Engineer: How does a nanobody grip a surface that mixes charged side chains, which are costly to take out of water, with aromatic and aliphatic ones? The target is elongation factor 1-delta.

Target sequence: MRIGRPKKPVLIAKSSILLVCKPWDDETDMAKLEECVRSVQADGLLWGTSKLVPVGYGIRKLQIACVVEDDKVGTDLLEEEITKFEDYVNPEWIAAFNKI

Starting nanobody: QVQLQESGGGLVQPGGSLRLSCAASGSISSILDTGWYRQAPGKQRELVAAILSSGGLKYADSVKGRFTISRDNAKNTVYLQMNSLKPEDTAVYYCTADLPREIGPYWGQGTQVTVSS

Computed backbone of the complex, before any changes:
């Protein structure tokens, strides 16, 4: 059992997550969409780099990375907060990946 | 796993018509943005027509008024009605579809359309 773990400094378990946010159409202001996503703040959440990925039809998805502390931030929380920006983000098509 | 299968291509005379179909199969709940690209020999792939998830329609200028895109959501099938075909429409036509919660779009293998006298 894990009882009796060594008295070491606590390791903070973290994950690197890649979020993929999809606009409603090709007229969506993607800079504003990214601004909305980055406005989501939580203890243990750090936004990283991003890029716009063309997927055809004039549509671009926002791929944006973040690092989260596993005990504080989950992908469900991120998806829930991001989908509140209904004018920009298509809530049915947000994808999230959890690593580590 | 999702597969897109195009059908309906072939040889047709100028001024003729063809109807392309793209059937999506596999573990899918819905199709989001979807459409058709084409690629002629020696040319870059170009958008022909699309249905956006908003319901908006897009057409390349070269096909407006001649081509009509439509979909049947119950069958997960996308159609391209091509009328008044021209030799310049000769190409391999590819169906594409974007699906919920996936990073990349899916592509079919393509169907040849040849418009020649």

Analyst: All the structures and binding effects here are computed, and none is measured. The starting nanobody, our first baseline, has no reliable pose on the target. Numbering runs sequentially along each chain and follows no antibody scheme.

Engineer: What does T96I do in CDR3, where Thr96 has no defined contacts yet?

Analyst: Predicted binding is about the same, so Thr96 stays. Ile96 rests against target Tyr57, but that contact brings no evident gain.

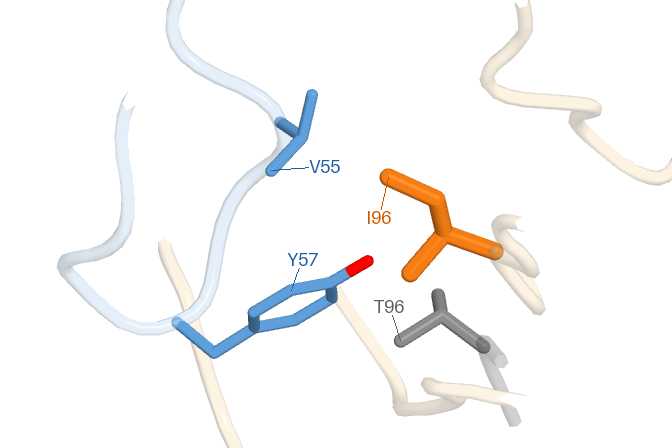
T96I near target Val55 and Tyr57, with the old side chain gray, the new one orange and target residues blue. Dashes in these pictures mark polar contacts in a single prediction; a bond that most other predictions lack is treated as absent in the text.

Engineer: And R101M+P105E, at two more CDR3 positions with no defined partners?

Analyst: This design is predicted to bind more weakly and is dropped. It still lacks a dependable pose, so contacts cannot explain the result.

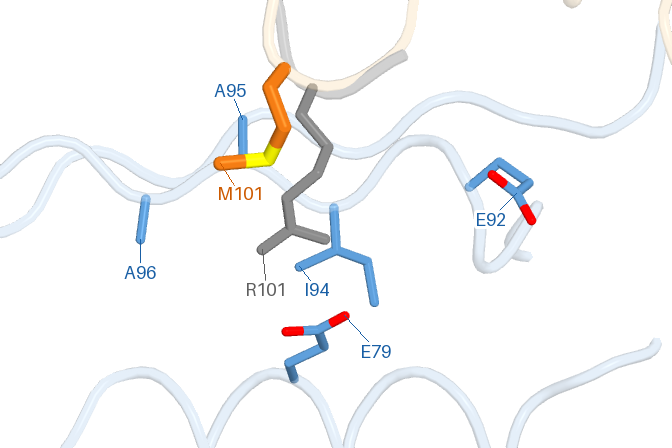
R101M with target Glu79, Glu92, Ile94, Ala95 and Ala96.

Engineer: What about replacing only that proline, with P105L?

Analyst: That is predicted to strengthen binding greatly, and it becomes the baseline. Leu105 lies against target Tyr57. Leucine probably offers the ring a good nonpolar surface, and removing proline may also free the backbone.

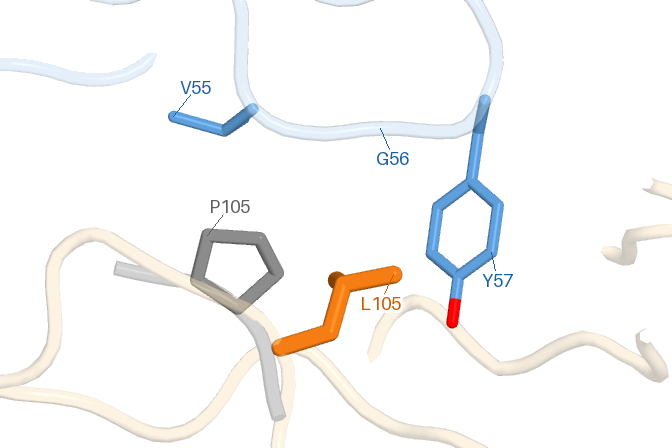
P105L with target Val55, Gly56 and Tyr57.

Engineer: In CDR2, Ala50 touches target Tyr57, while Asp98 in CDR3 forms salt bridges with target Lys22 and Lys61. How does A50Y+D98P fare?

Analyst: It is predicted to bind far more weakly, so the baseline stands. No reliable pose remains. Tyrosine may crowd the interface, and proline removes a charge while constraining the loop, but their effects cannot be separated.

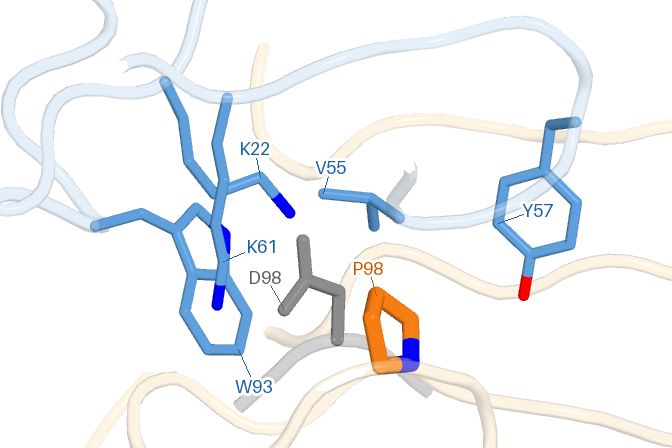
D98P with target Lys22, Val55, Tyr57, Lys61 and Trp93.

Engineer: And A50D alone, at that contact with target Tyr57?

Analyst: Predicted binding is much weaker, and alanine stays. Asp50 touches target Gly56 and Tyr57 and hydrogen-bonds to the latter's backbone, but binder Asp33, Gly35 and Tyr37 lose contacts with that tyrosine. Despite gains at target Trp93 and Glu79, a carboxylate here seems to disrupt the tyrosine's pocket.

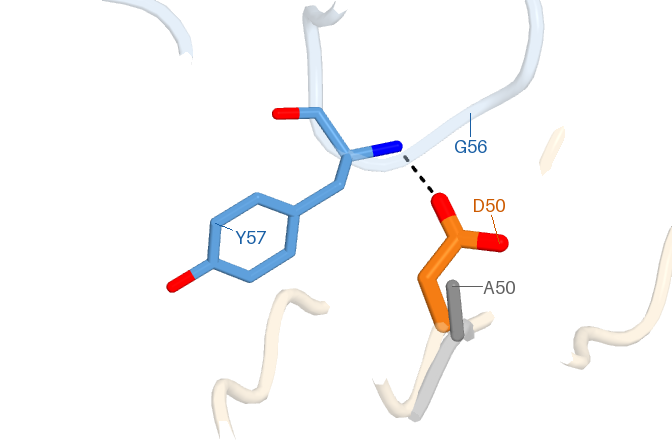
A50D with target Gly56 and Tyr57, the old binder overlaid on the new pose.

Engineer: What does D98I do at the aspartate paired with target Lys22 and Lys61?

Analyst: It is predicted to weaken binding and is not kept. Ile98 touches target Lys22, Val55, Tyr57, Ile59 and Trp93, but the salt bridges disappear, as does binder Ser53's hydrogen bond to target Asn90. Nonpolar contact apparently cannot make up for the charge pairing.

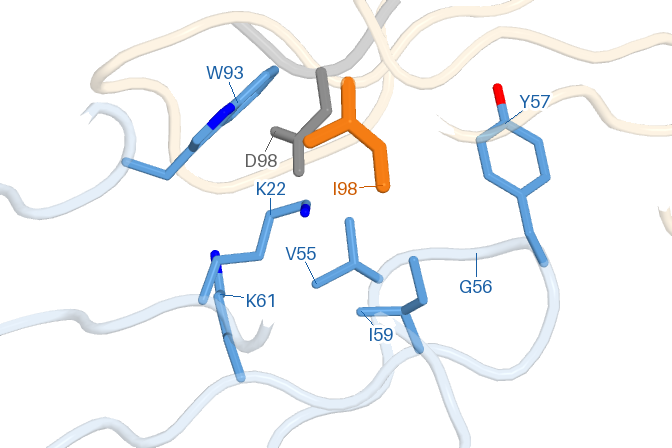
D98I with target Lys22, Val55, Gly56, Tyr57, Ile59, Lys61 and Trp93.

Engineer: Leu52 in CDR2 contacts target Asp25 and Tyr57, and Pro100 in CDR3 contacts target Trp93. What comes of L52F+P100R?

Analyst: The design is predicted to bind more tightly, and both replacements carry forward. Phe52 keeps leucine's partners and adds target Asp26 and Ile59. Arg100 forms a salt bridge with target Glu92, and binder Lys58 reaches target Asp26. The broader ring, the new charge pair or both could be responsible.

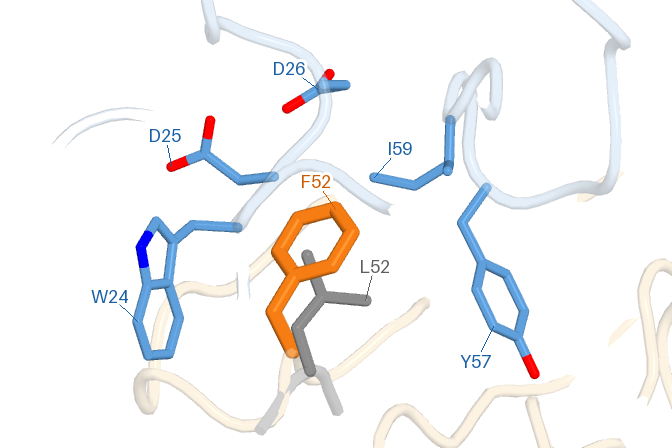
L52F with target Trp24, Asp25, Asp26, Tyr57 and Ile59.

Engineer: What about D33N+I103T? Asp33 in CDR1 pairs with target Lys22 and touches Tyr57. Ile103 in CDR3 touches target Val20, and its backbone hydrogen-bonds to target Lys61.

Analyst: Together they are predicted to weaken binding sharply, so neither stays. Asn33 keeps target Tyr57 but loses the salt bridge, while Thr103 keeps the backbone bond and leans on target Lys61 instead of Val20. Binder Asp98 also loses its bridge to that lysine. New backbone bonds to target Lys22 seem poor compensation for the lost charge pairs.

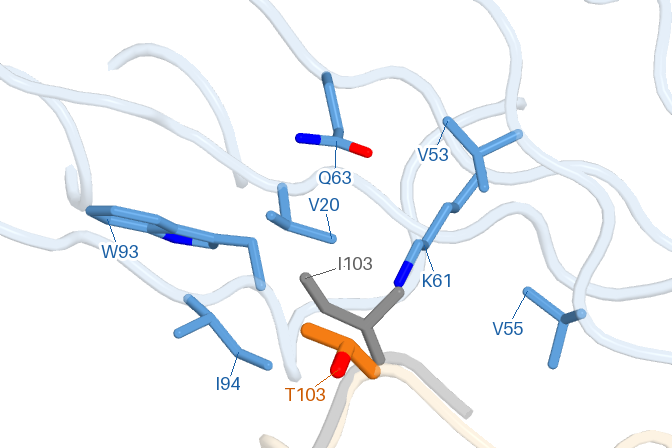
I103T with target Val20, Val53, Val55, Lys61, Gln63, Trp93 and Ile94.

Engineer: In CDR2, Ser54 only grazes target Trp24, and Gly56 has no consistent partner. How does S54H+G56R do?

Analyst: It is predicted to strengthen binding and becomes the baseline. His54 lies against target Trp24 and Asp25, hydrogen-bonding to the latter. Arg56 forms salt bridges with target Asp25, Asp26 and Glu27, and binder Lys58 trades packing on target Tyr57 for a bond to its backbone. Positive charge and hydrogen-bond donors plausibly suit this acidic loop, though neither replacement is isolated.

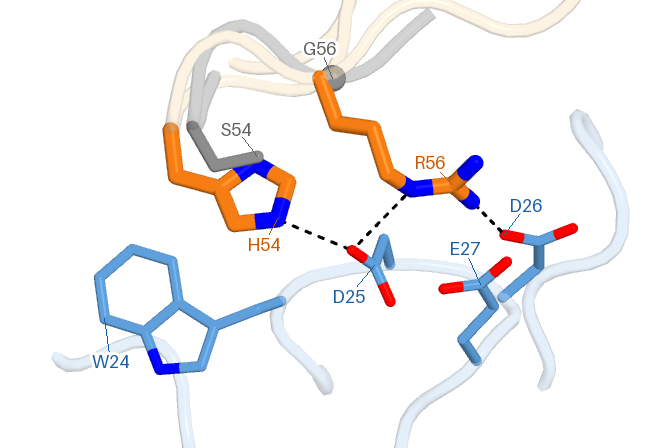
S54H+G56R with target Trp24, Asp25, Asp26 and Glu27.

Engineer: And F52L+D98M? Phe52 spans target Asp25, Asp26, Tyr57 and Ile59, while Asp98 touches target Lys22 and pairs with Lys61.

Analyst: This design is predicted to bind much more weakly and is set aside. Leu52 no longer reaches target Asp26, and binder Ile103 shifts from target Val20 to Lys61. Met98 contacts target Lys22, Val55, Gly56 and Tyr57 without a salt bridge. As with D98I, the missing charge probably contributes.

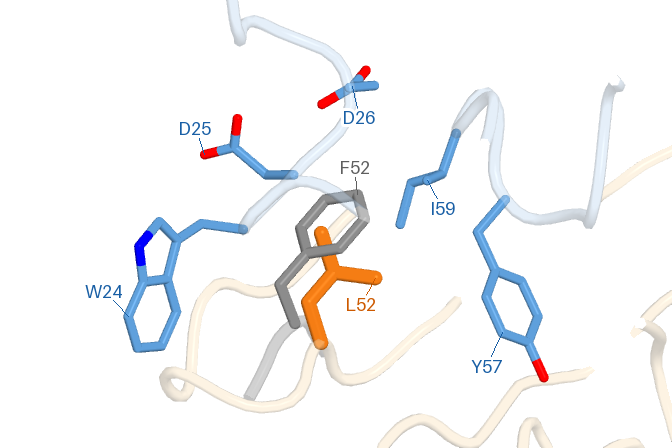
F52L with target Trp24, Asp25, Asp26, Tyr57 and Ile59.

Engineer: What about I28V+L32I+G104P? Leu32 in CDR1 touches target Glu92 and Trp93, while binder Ile28 and Gly104 make no lasting contact.

Analyst: It is predicted to bind more tightly, and all three join the baseline. Val28 and Pro104 also lack steady partners, and Ile32 keeps only target Glu92. Binder Ile103 gains target Trp93, while Arg100 loses its salt bridge. These contacts do not explain the gain, although proline might stiffen CDR3 in a useful shape.

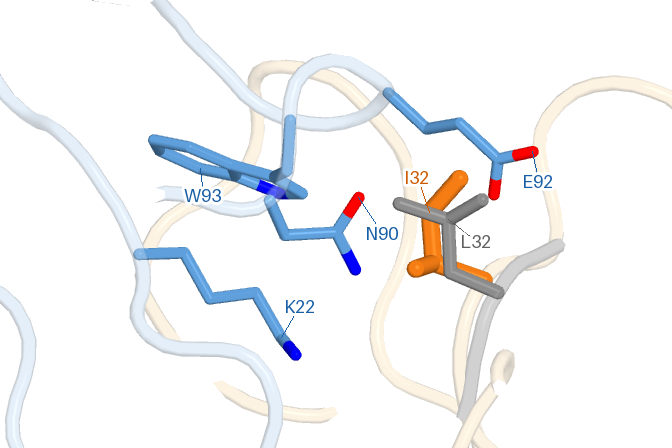
L32I with target Lys22, Asn90, Glu92 and Trp93.

Engineer: Ile103 now touches target Val20 and Trp93, with its backbone bonded to Lys61, and Leu105 covers target Val55, Gly56 and Tyr57. What does I103V+L105E do?

Analyst: Predicted binding weakens greatly, and the baseline holds. Val103 retains only target Trp93, and Glu105 merely brushes target Gly56. Binder Gly35 and Glu102 lose backbone bonds to target Tyr57 and Lys61, respectively. A shorter side chain and a charge beside a nonpolar patch may both loosen the fit.

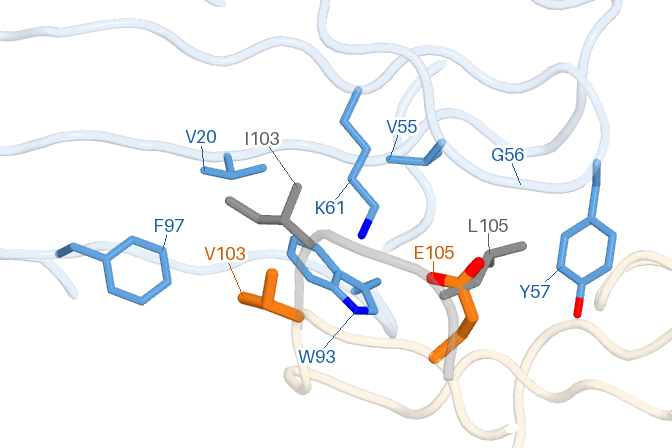
I103V+L105E with target Val20, Val55, Gly56, Tyr57, Lys61, Trp93 and Phe97.

Engineer: Asp98 still touches target Lys22 and pairs with Lys61. What about a small polar residue there, D98S?

Analyst: That alone is predicted to weaken binding severely, so aspartate stays. Ser98 only skims target Tyr57. Binder Glu102 and Ile103 lose their backbone bonds to target Lys61, and Ile103 leaves target Val20. This suggests that the carboxylate helps hold the neighboring loop against the target.

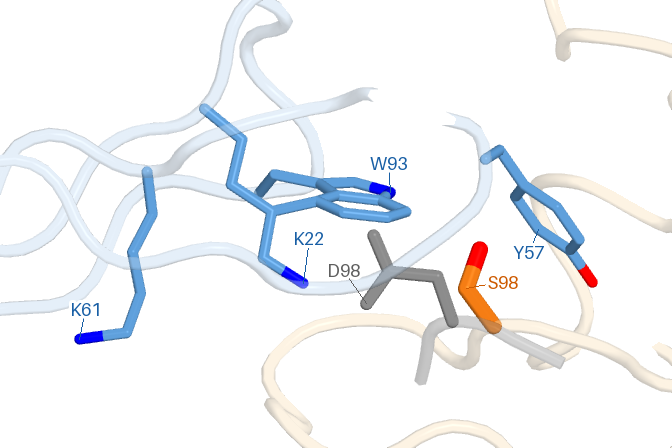
D98S with target Lys22, Tyr57, Lys61 and Trp93.

Engineer: And H54M+T96I? His54 touches target Trp24 and hydrogen-bonds to Asp25, while Thr96 bonds to target Tyr57 through both backbone and side chain.

Analyst: The pair is predicted to weaken binding and is dropped. Met54 keeps the packing but loses the hydrogen bond, and Ile96 hardly reaches target Tyr57. That tyrosine exchanges contacts with binder Gly35, Tyr37 and Ala97 for new ones with Asp33 and Asp98. Since T96I is neutral in the starting design, any cost from it probably depends on the surrounding interface.

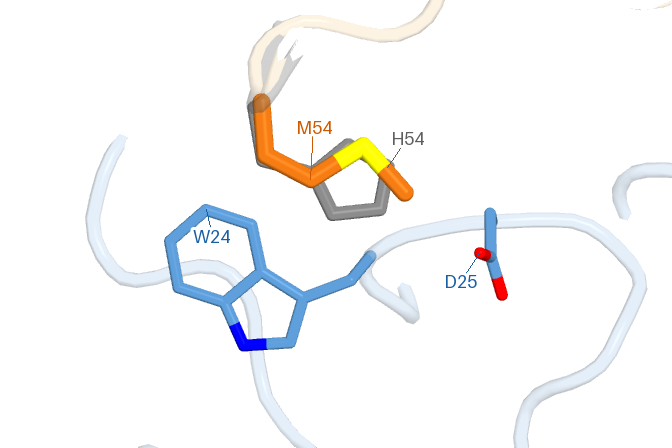
H54M with target Trp24 and Asp25.

Engineer: How about G35Y+R56H+R101F? Gly35's backbone bonds to target Tyr57, Arg56 pairs with target Asp25, Asp26 and Glu27, and Arg101 pairs with target Glu79 and touches Ala95.

Analyst: This design is predicted to bind far more weakly, and none of it is kept. Tyr35 grazes target Lys22 and Ile59, His56 only hydrogen-bonds to target Asp25, and Phe101 makes glancing contacts around target Ala95. Binder Asp33 and Ala50 lose target Tyr57. Crowding of its pocket and the lost salt bridges are both plausible causes.

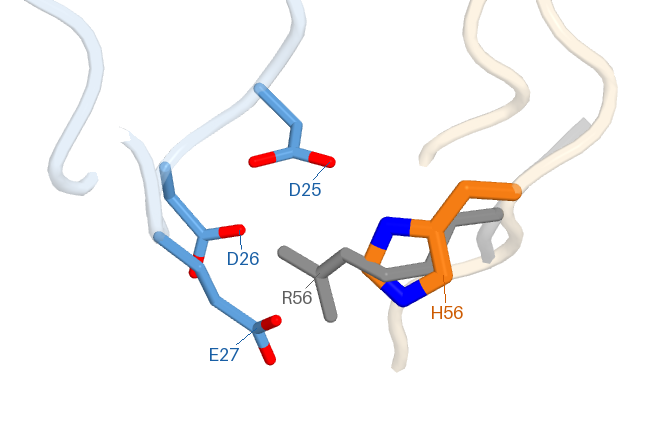
R56H with target Asp25, Asp26 and Glu27.

Engineer: What of F52K+R101Y, which replaces the ring against target Asp25, Asp26, Tyr57 and Ile59, and the arginine paired with target Glu79?

Analyst: Much weaker binding is predicted, leaving the baseline unchanged. There is no trustworthy pose to interpret. Lysine may be a poor substitute for the ring despite the nearby acids, and tyrosine cannot form arginine's salt bridge.

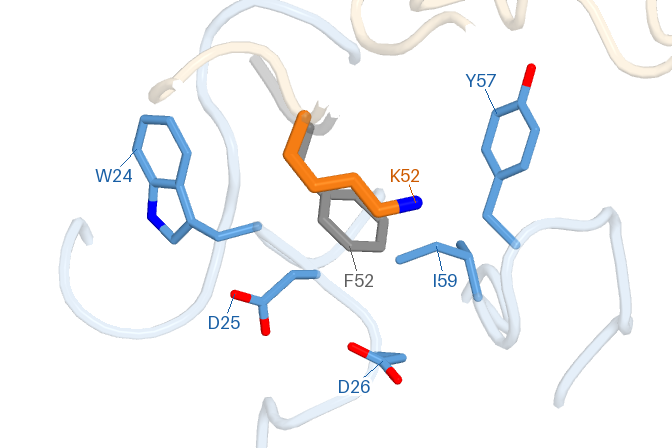
F52K with target Trp24, Asp25, Asp26, Tyr57 and Ile59, the variant overlaid on the earlier design's pose.

Engineer: And I32Y+R101Y, where Ile32 touches target Glu92 and Arg101 meets target Glu79 and Ala95?

Analyst: It is predicted to bind more weakly and is not adopted. Tyr32 hydrogen-bonds to target Glu92 and touches Trp93, which binder Ile103 loses. Tyr101 rests on target Ile94 and Ala95. The lost salt bridge to target Glu79 may outweigh the added contacts.

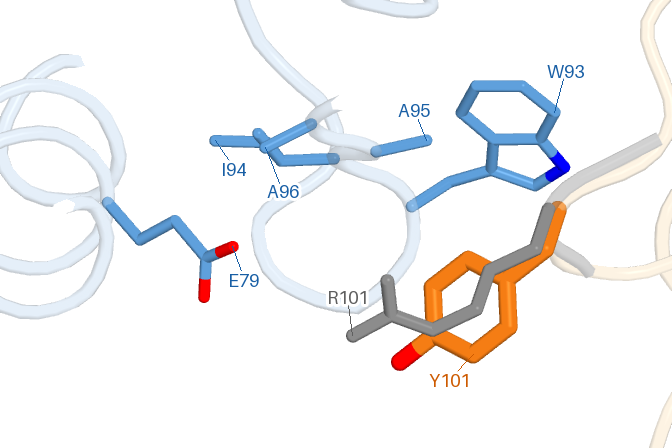
R101Y with target Glu79, Trp93, Ile94, Ala95 and Ala96.

Engineer: Which design is best overall?

Analyst: The one carrying I28V+L32I+L52F+S54H+G56R+P100R+G104P+P105L. It is predicted to bind far more tightly than the start, with a confidently modelled interface.

Final sequence: QVQLQESGGGLVQPGGSLRLSCAASGSVSSIIDTGWYRQAPGKQRELVAAIFSHGRLKYADSVKGRFTISRDNAKNTVYLQMNSLKPEDTAVYYCTADLRREIPLYWGQGTQVTVSS

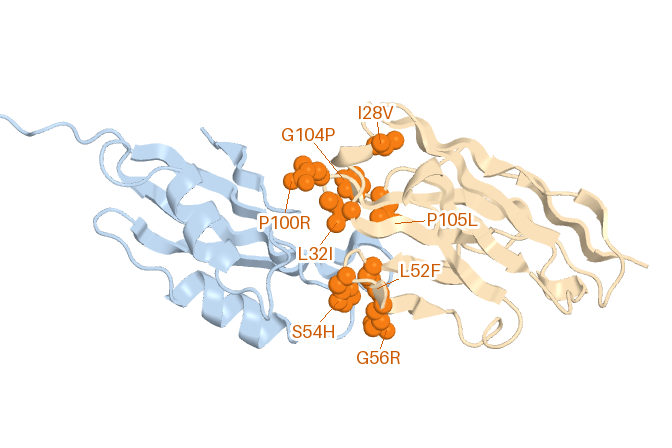
The final complex, with the target pale blue, the binder pale orange and side chains that differ from the start as orange spheres.

Engineer: So what does this target want from a binder?

Analyst: The predictions favor a close-fitting pocket for target Tyr57, with small residues at binder positions 35 and 50, hydrogen bonds from Thr96, and packing from Tyr37, Leu47, Phe52 and Leu105. Leu105 provides the only gain traced to a single replacement. Nearby, nonpolar Ile103 covers target Val20 and Trp93.

Around that core, they favor complementary charges. The clearest case is binder Asp98 beside target Lys22 and Lys61. Combined replacements also support Asp33 facing target Lys22, His54 and Arg56 at the target's acidic loop, and Arg101 facing target Glu79.

They argue against bulk or negative charge at positions 35 and 50, glutamate at 105, and trading salt bridges for nonpolar contact, even when the new side chain touches more of the target.